# Side-chain changes in a nanobody against Streptococcus beta-galactosidase

The target was beta-galactosidase from Streptococcus.

Target sequence, possibly a single domain: METTDEEHRVWESHRAYYDVYVLFEGKERISYNFLSNMEEGDYDAEGDWQQMSGQALFDLIFTPGSLLLLDPNDAHKTGLIAEEAGPIRKVVFKVKIV

Starting nanobody, numbered sequentially along the chain: DVQLVESGGGLVQPGGSLRLSCAASGFTVSTYIMGWFRQAPGKEREFIGAIDRGSDPAFYAVSVKGRFTISRDNSKNTLYLQMNSLRPEDTAVYYCAATRGNVYEYNGRTYWGQGTLVTVSS

Predicted structure:
Amino acid sequence: METTDEEHRVWESHRAYYDVYVLFEGKERISYNFLSNMEEGDYDAEGDWQQMSGQALFDLIFTPGSLLLLDPNDAHKTGLIAEEAGPIRKVVFKVKIV
Amino acid sequence: DVQLVESGGGLVQPGGSLRLSCAASGFTVSTYIMGWFRQAPGKEREFIGAIDRGSDPAFYAVSVKGRFTISRDNSKNTLYLQMNSLRPEDTAVYYCAATRGNVYEYNGRTYWGQGTLVTVSS
């Protein structure tokens, strides 16, 4: 998939699972804030997915060989252009919260 | 029906080696992204490494880099974890994981095996 601008990405979080992101190719900017700082939207229990709105506390640059763990308190907007638009190959492992 | 079954765990002395296997059914291992995780008593499940589809090199967590190797055998539809220079802190239940490709196309479901126990003790 290709990275894109902020208009085409949404803020999200999950309640039942941690995300473990592994980036194999490309470069990705990820915007982050604590969920408590966001205006929460509805939670979709079937998809374990919640959309929200707000501003980033900071951005991080995700590169190949990096590992990112996101828990339910980690609101995130992913797939953003880091330096220039380009393809990325990223995967998520969903780890159930016990 | 997707299933993952780990095997090859057991008791091993510090400095020893083990090879774990993860037999897959219901899908072809070369078409999924595969990974290994472990969980020690009282701790969170820890990422060990992952291998992309095709022949791309695997990525490893710092704690195991240089000691563990992930590979697959497409003819047996099986993922392997070769563990060398084992230490007592490697004692854990080891889990195989599989997920579909790029997260942006579909929210991939992660499939897990039952786990296999590795105990490293003198």

All structures and binding outcomes described here were predicted by computation rather than measured.

## Design 1: G35V and A50L

G35V in CDR1 and A50L in CDR2 yielded a binder predicted to grip the target less firmly than the starting sequence. Binder A50 had rested against target F93, which binder G35 only grazed. The variant could not be placed reliably, perhaps because the larger side chains lacked room beside that ring. The start remained the parent sequence.

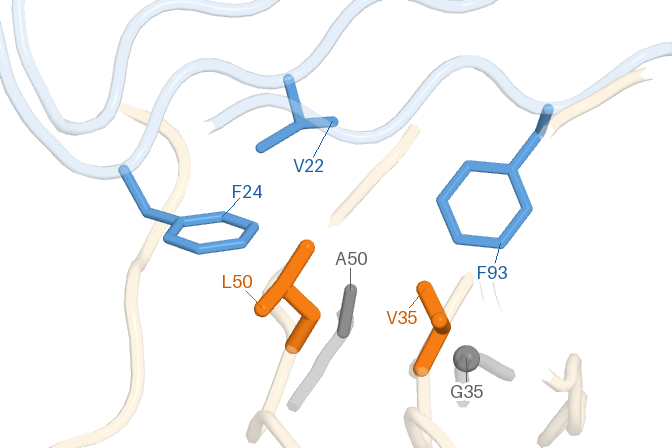
G35V and A50L near target V22, F24 and F93, with old side chains gray, new ones orange and target residues blue. The close-ups each come from a single predicted structure, whose polar contacts are dashed; the discussion ignores those that don't recur across predictions.

## Design 2: D56E and G101K

With D56E in CDR2 and G101K in CDR3, the predicted hold on the target was essentially unchanged. Binder D56 had no stable partner, whereas the longer E56 formed a salt bridge with target R89. However, binder K101 put a positive charge near the same arginine. Attraction and repulsion may have cancelled, and neither change was kept.

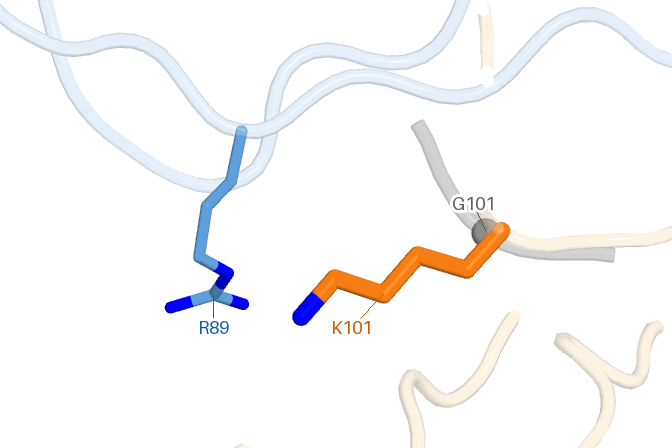
G101K beside target R89.

## Design 3: D52Y and F59H

The predicted effect of the CDR2 changes D52Y and F59H on binding was an improvement. Binder position 52 exchanged its salt bridge with target R89 for packing against that arginine, while staying on target F24. Binder position 59 shifted from target V22 to F24 and retained target G65. Both new rings thus met the same phenylalanine, although neither could be credited alone. This design became the parent sequence.

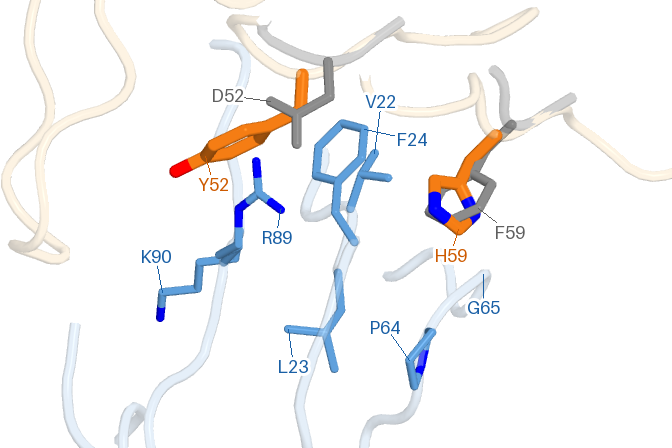
D52Y and F59H among target V22, F24, G65 and R89.

## Design 4: H59F and N102Y

H59F and N102Y gave a binder with a weaker computed grip than the parent sequence. The restored binder F59 left target F24 for V22, and CDR3 position 102 made no lasting contact before or after. This suggested that histidine suited position 59 better than phenylalanine. Both changes were dropped.

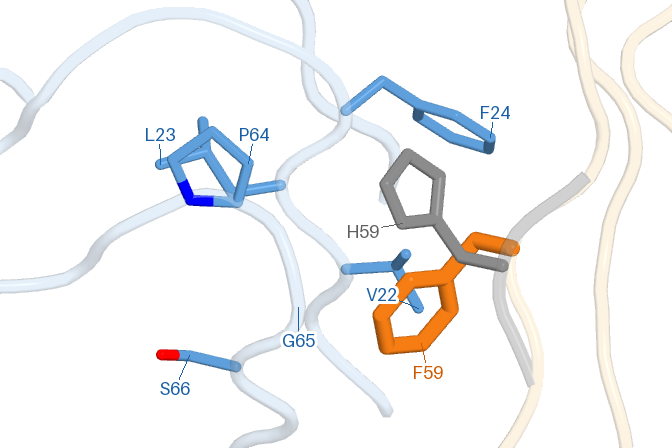
H59F near target V22, F24 and G65.

## Design 5: Y52D and P57T

With Y52D and P57T, the modelled hold loosened. Binder D52 regained the salt bridge to target R89, while CDR2 position 57 only brushed target F24 in either form. Elsewhere, packing on target F93 and V95 increased, but binder Y106 lost target W49. These mixed shifts identified no single cause, and the parent sequence stood.

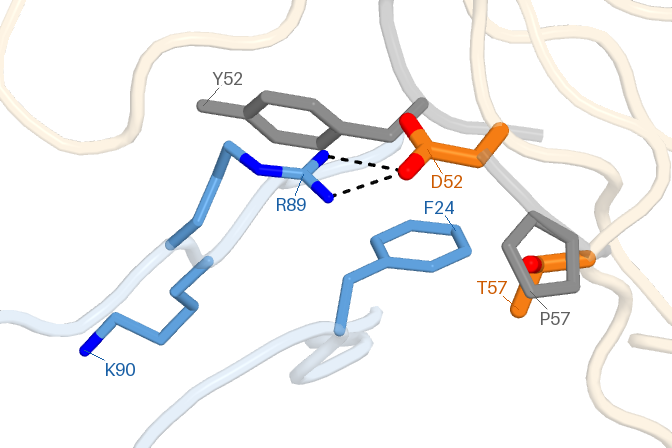
Y52D and P57T with target F24, R89 and K90.

## Design 6: Y52D and A97Y

The effect of Y52D and A97Y on predicted binding was a large reduction, and neither was kept. In the parent sequence, binder Y52 lay against target F24 and R89, and binder A97, at the base of CDR3, against target F93. No dependable arrangement emerged for the variant. Since Y52D had accompanied a smaller loss in design 5, crowding by the bulky Y97 was a plausible cause.

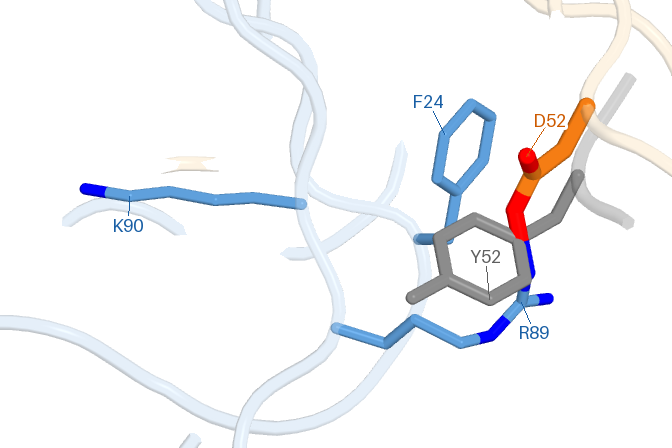
Y52D beside target F24, R89 and K90.

## Design 7: Y52L and Y106V

Y52L and Y106V produced a binder expected to grip far less firmly than the parent sequence. Binder Y52 had covered target F24 and R89, and Y106 in CDR3 had reached target W49. Smaller aliphatic groups may have replaced these flat rings poorly, but the complex was too uncertain to show which mattered. The design was set aside.

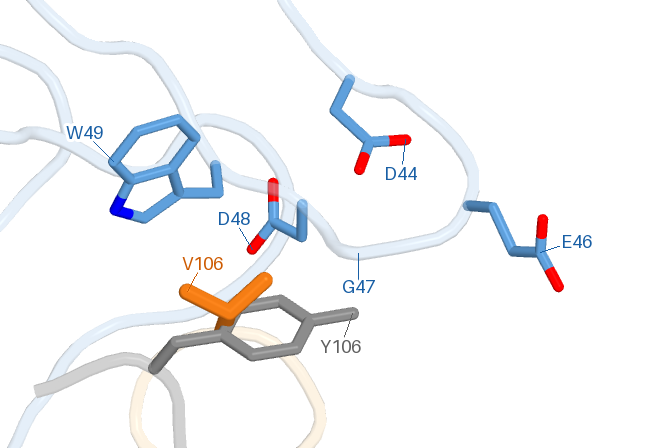
Y106V near target D44, E46, G47, D48 and W49.

## Design 8: I51W and G108Y

With I51W in CDR2 and G108Y in CDR3, the computed hold weakened. Neither large ring found a partner: binder W51 only skimmed target F24, as isoleucine had, and binder Y108 lacked even the glycine's faint contact with target K94. Binder Y104 gained packing on target M1 and I88, so the contacts did not explain the loss. The parent sequence was retained.

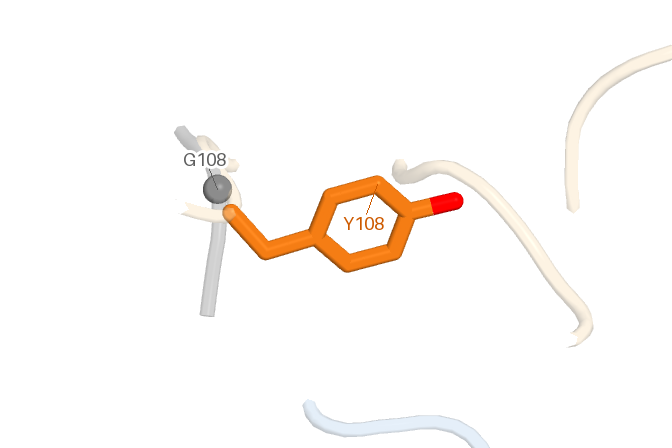
G108Y, with no target residue near enough to draw.

## Design 9: I33V and T99L

Judged against the parent sequence, I33V in CDR1 and T99L in CDR3 reduced predicted binding. Binder V33 kept target F24 and V91 and added F93, while binder L99 kept target F93 and added V91. Touching more hydrophobic residues evidently did not ensure a better fit, and the cause remained unclear. Neither change was carried forward.

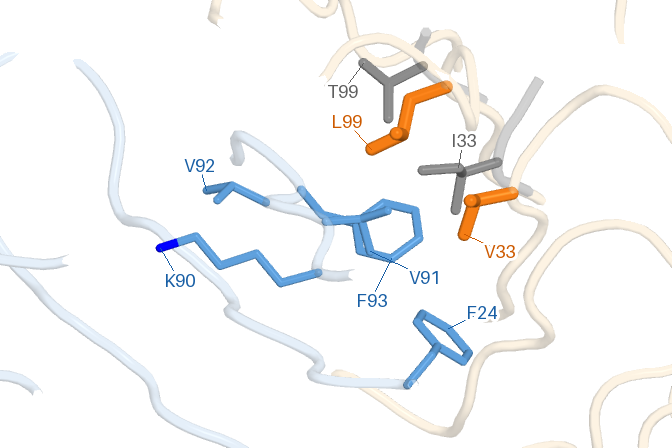
I33V and T99L with target F24, V91 and F93.

## Design 10: I51V and Y52F

I51V and Y52F yielded a binder modelled to grip less firmly, and both were discarded. Binder position 51 stayed marginal, F52 preserved the packing on target F24 and R89, and binder V103 gained contacts along target K90 to V92. The tyrosine hydroxyl, or the isoleucine's support of CDR2, may have mattered, but the contacts showed neither.

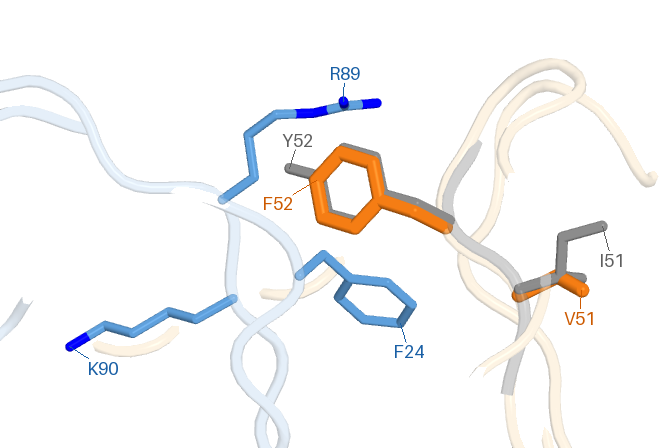
I51V and Y52F near target F24, R89 and K90.

## Design 11: P57T and N102Y

With P57T and N102Y, the predicted hold tightened. Where binder N102 had lacked a stable partner, Y102 lay against target K90 and V92, whose aliphatic portions suit an aromatic ring. Binder T57 made no persistent contact. Binder N107 gained a hydrogen bond to the backbone of target V92, while binder Y106 left target W49.

Each change had appeared in a weaker-ranked design, and in design 4 the same tyrosine had not engaged the target, so the benefit probably depended on the surrounding sequence. The new parent sequence carried Y52, T57, H59 and Y102.

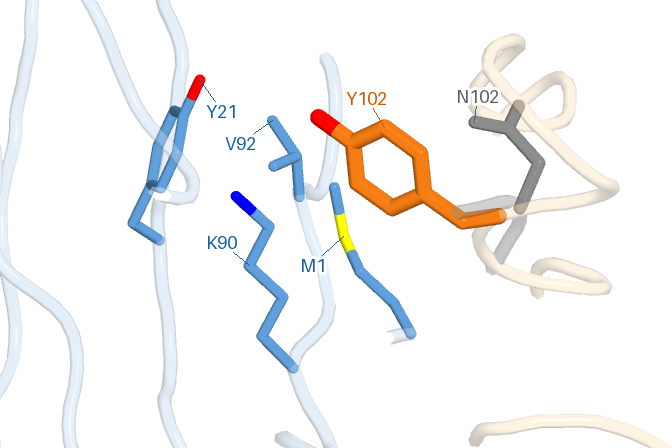
N102Y among target M1, Y21, K90 and V92.

## Design 12: I33W and A50I

The computed effect of I33W and A50I on binding was a steep reduction. Binder I33 had fitted against target F24 and V91, and binder A50 against target F24 and F93. Enlarging both probably overfilled this hydrophobic patch, although there was no trustworthy model of the complex to confirm it. Both changes were rejected.

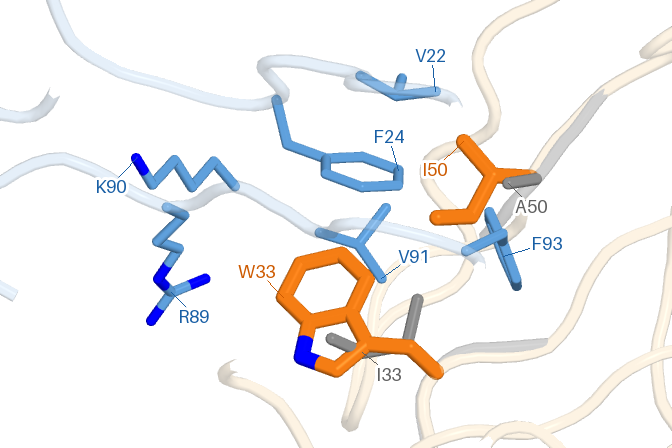
I33W and A50I laid onto the parent's pose, near target F24, V91 and F93.

## Design 13: G35A and Y102T

G35A and Y102T gave a binder predicted to grip less firmly than the parent sequence, which was kept. The new methyl group of binder A35 reached target F93, but T102 lost the tyrosine's contacts with target K90 and V92. Hydrogen bonds from binder N107 and W112 to the target backbone also disappeared. These losses seemingly outweighed the added packing.

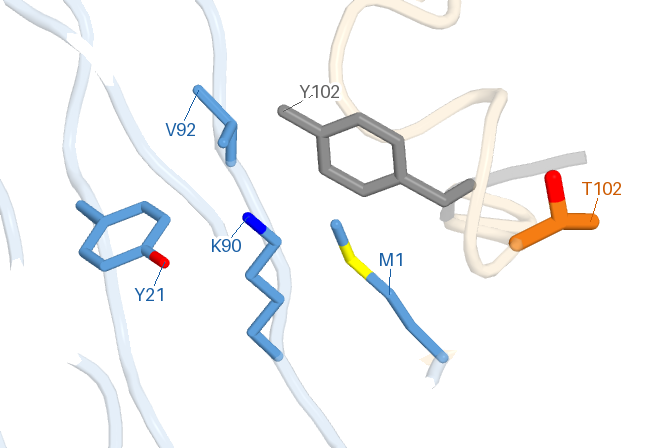
Y102T with target M1, Y21, K90 and V92.

## Design 14: G35K and Y102Q

With G35K and Y102Q, the modelled hold loosened greatly, and the binder had no well-defined placement. Lysine introduced length and charge where glycine had just reached the nonpolar target F93, and glutamine removed the ring that had lain on target K90 and V92. Either could have contributed, and neither was kept.

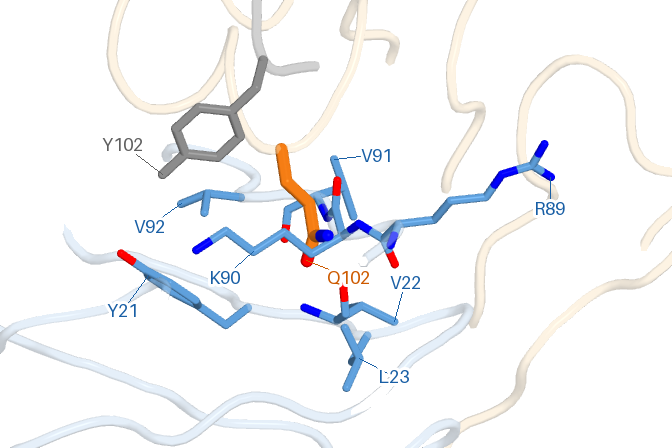
Y102Q laid onto the parent's pose, near target R89, K90, V91 and V92.

## Design 15: Y52F and T110V

The effect of Y52F and T110V on expected binding was a large reduction. Binder Y52 had contacted target F24 and R89, while T110 in CDR3 had leaned on target K94 and hydrogen-bonded to its backbone. Both changes removed a hydroxyl, and the variant could not be positioned with confidence. The smaller loss with Y52F in design 10 suggested a role for the threonine, though the parents differed. The design went no further.

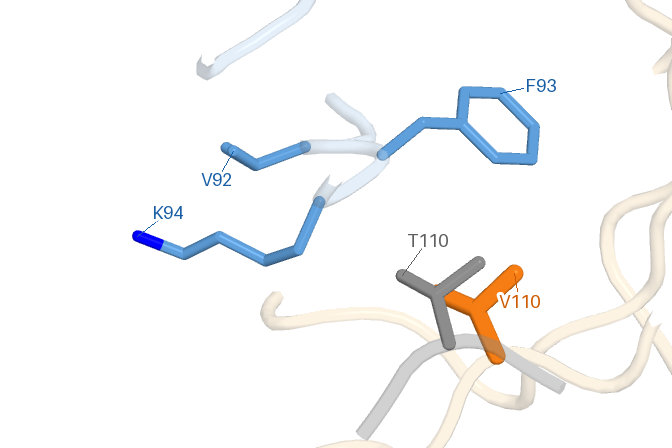
T110V beside target V92, F93 and K94.

## Design 16: H59I and T110I

H59I and T110I yielded a binder with a weaker predicted grip. Binder I59 kept target F24 and G65 and added V22. Binder I110 moved onto target F93, giving up the packing and backbone hydrogen bond at target K94, and binder W112 lost its bond there too. Packing by binder F37, F47 and T99 also shifted. Nonpolar contact seemed a poor substitute for these hydrogen bonds, and the parent sequence stood.

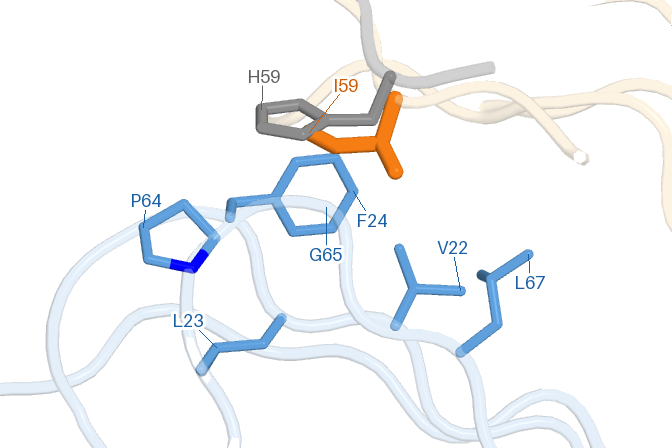
H59I near target V22, F24, P64 and G65.

## Design 17: I51L and Y52I

With I51L and Y52I, the computed hold loosened sharply. Binder L51 had no regular contact, and I52 still met target F24 but no longer R89. Binder I33 lost target F24 as well. In CDR3, Y102 and N107 left target V92, although new contacts formed along target R89 to V91. The shorter, branched residue at position 52 may have unsettled neighbouring loops. Neither change was retained.

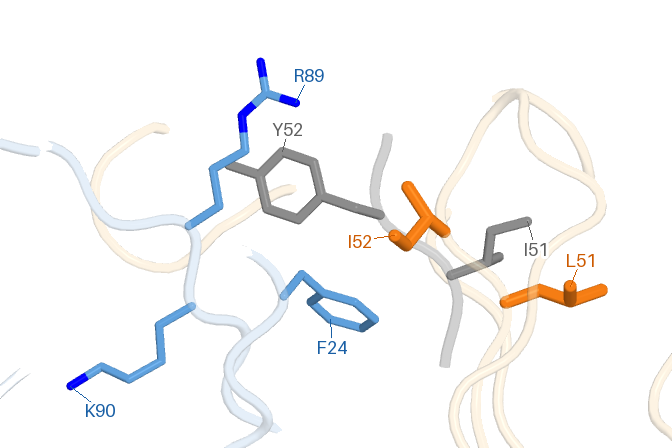
I51L and Y52I with target F24, R89 and K90.

## Design 18: Y52D and T99S

The predicted effect of Y52D and T99S, judged against the parent sequence, was an improvement in binding, and both were kept. Binder D52 restored the salt bridge with target R89 and stayed on target F24. The smaller binder S99 only grazed target V91 to F93, where threonine had pressed on F93.

Binder Y102 moved from target V92 to pack against and hydrogen-bond with target R89, and binder H59 added target V22. Binder A50 lost target F24, and N107 lost its backbone bond. Y52D had fared worse in designs 5 and 6, so aspartate may have needed Y102, S99 or both alongside it.

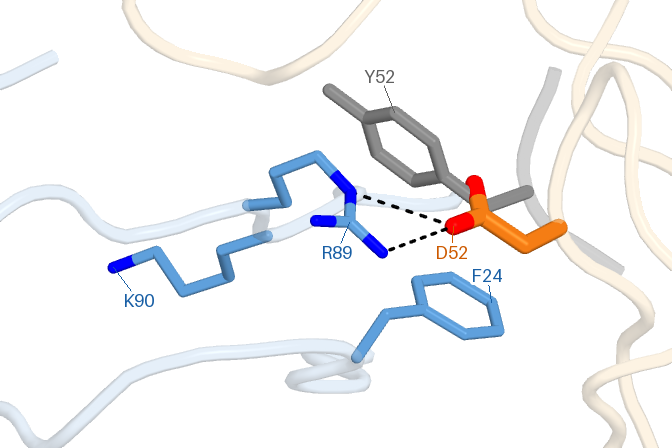
Y52D near target F24, R89 and K90.

## The best design and its interface

Design 18 was the best overall, with far better predicted binding than the start and a confidently modelled interface. It differed from the start by P57T, F59H, T99S and N102Y.

Final sequence: DVQLVESGGGLVQPGGSLRLSCAASGFTVSTYIMGWFRQAPGKEREFIGAIDRGSDTAHYAVSVKGRFTISRDNSKNTLYLQMNSLRPEDTAVYYCAASRGYVYEYNGRTYWGQGTLVTVSS

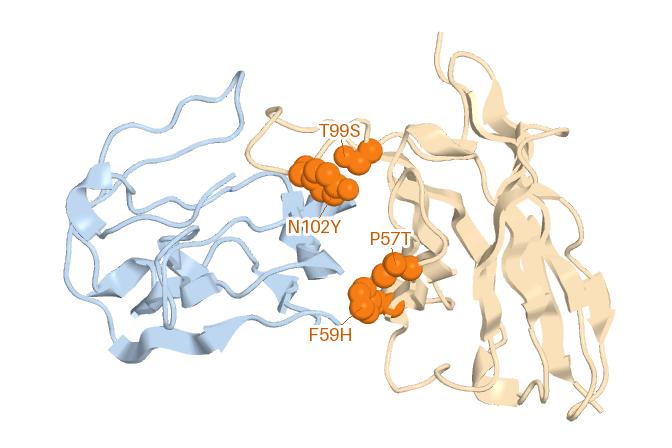
The whole final complex, with the target pale blue, the binder pale orange and side chains that differ from the start as orange spheres.

The predictions favored a binder that covered the target's hydrophobic strands without crowding them. Binder I33, F37 and F47 supplied nonpolar side chains across target V20, V22, F24, L67, V91 and F93, while G35, A50 and A97 stayed small beside target F93. Every design that enlarged one of those three ranked lower, though always with a second change present.

Around this patch, the predictions favored side chains that combined packing with polar bonds. Binder H59 met target V22, F24 and P64 and bonded to the backbone of target G65. Binder D52 and Y102 shared target R89. Tyrosine also served at position 52, whereas designs with phenylalanine, leucine or isoleucine there fell behind. Binder T110 and W112 bonded to the backbone of target K94. Binder V103 paired its backbone with target K90, and binder Y104 hydrogen-bonded to target E28, T78, G79 and K90, although neither position was varied.

The choices to avoid, by these predictions, were bulk or charge beside target F93, a purely nonpolar residue at binder position 110, and removal of the aromatic ring at binder position 102.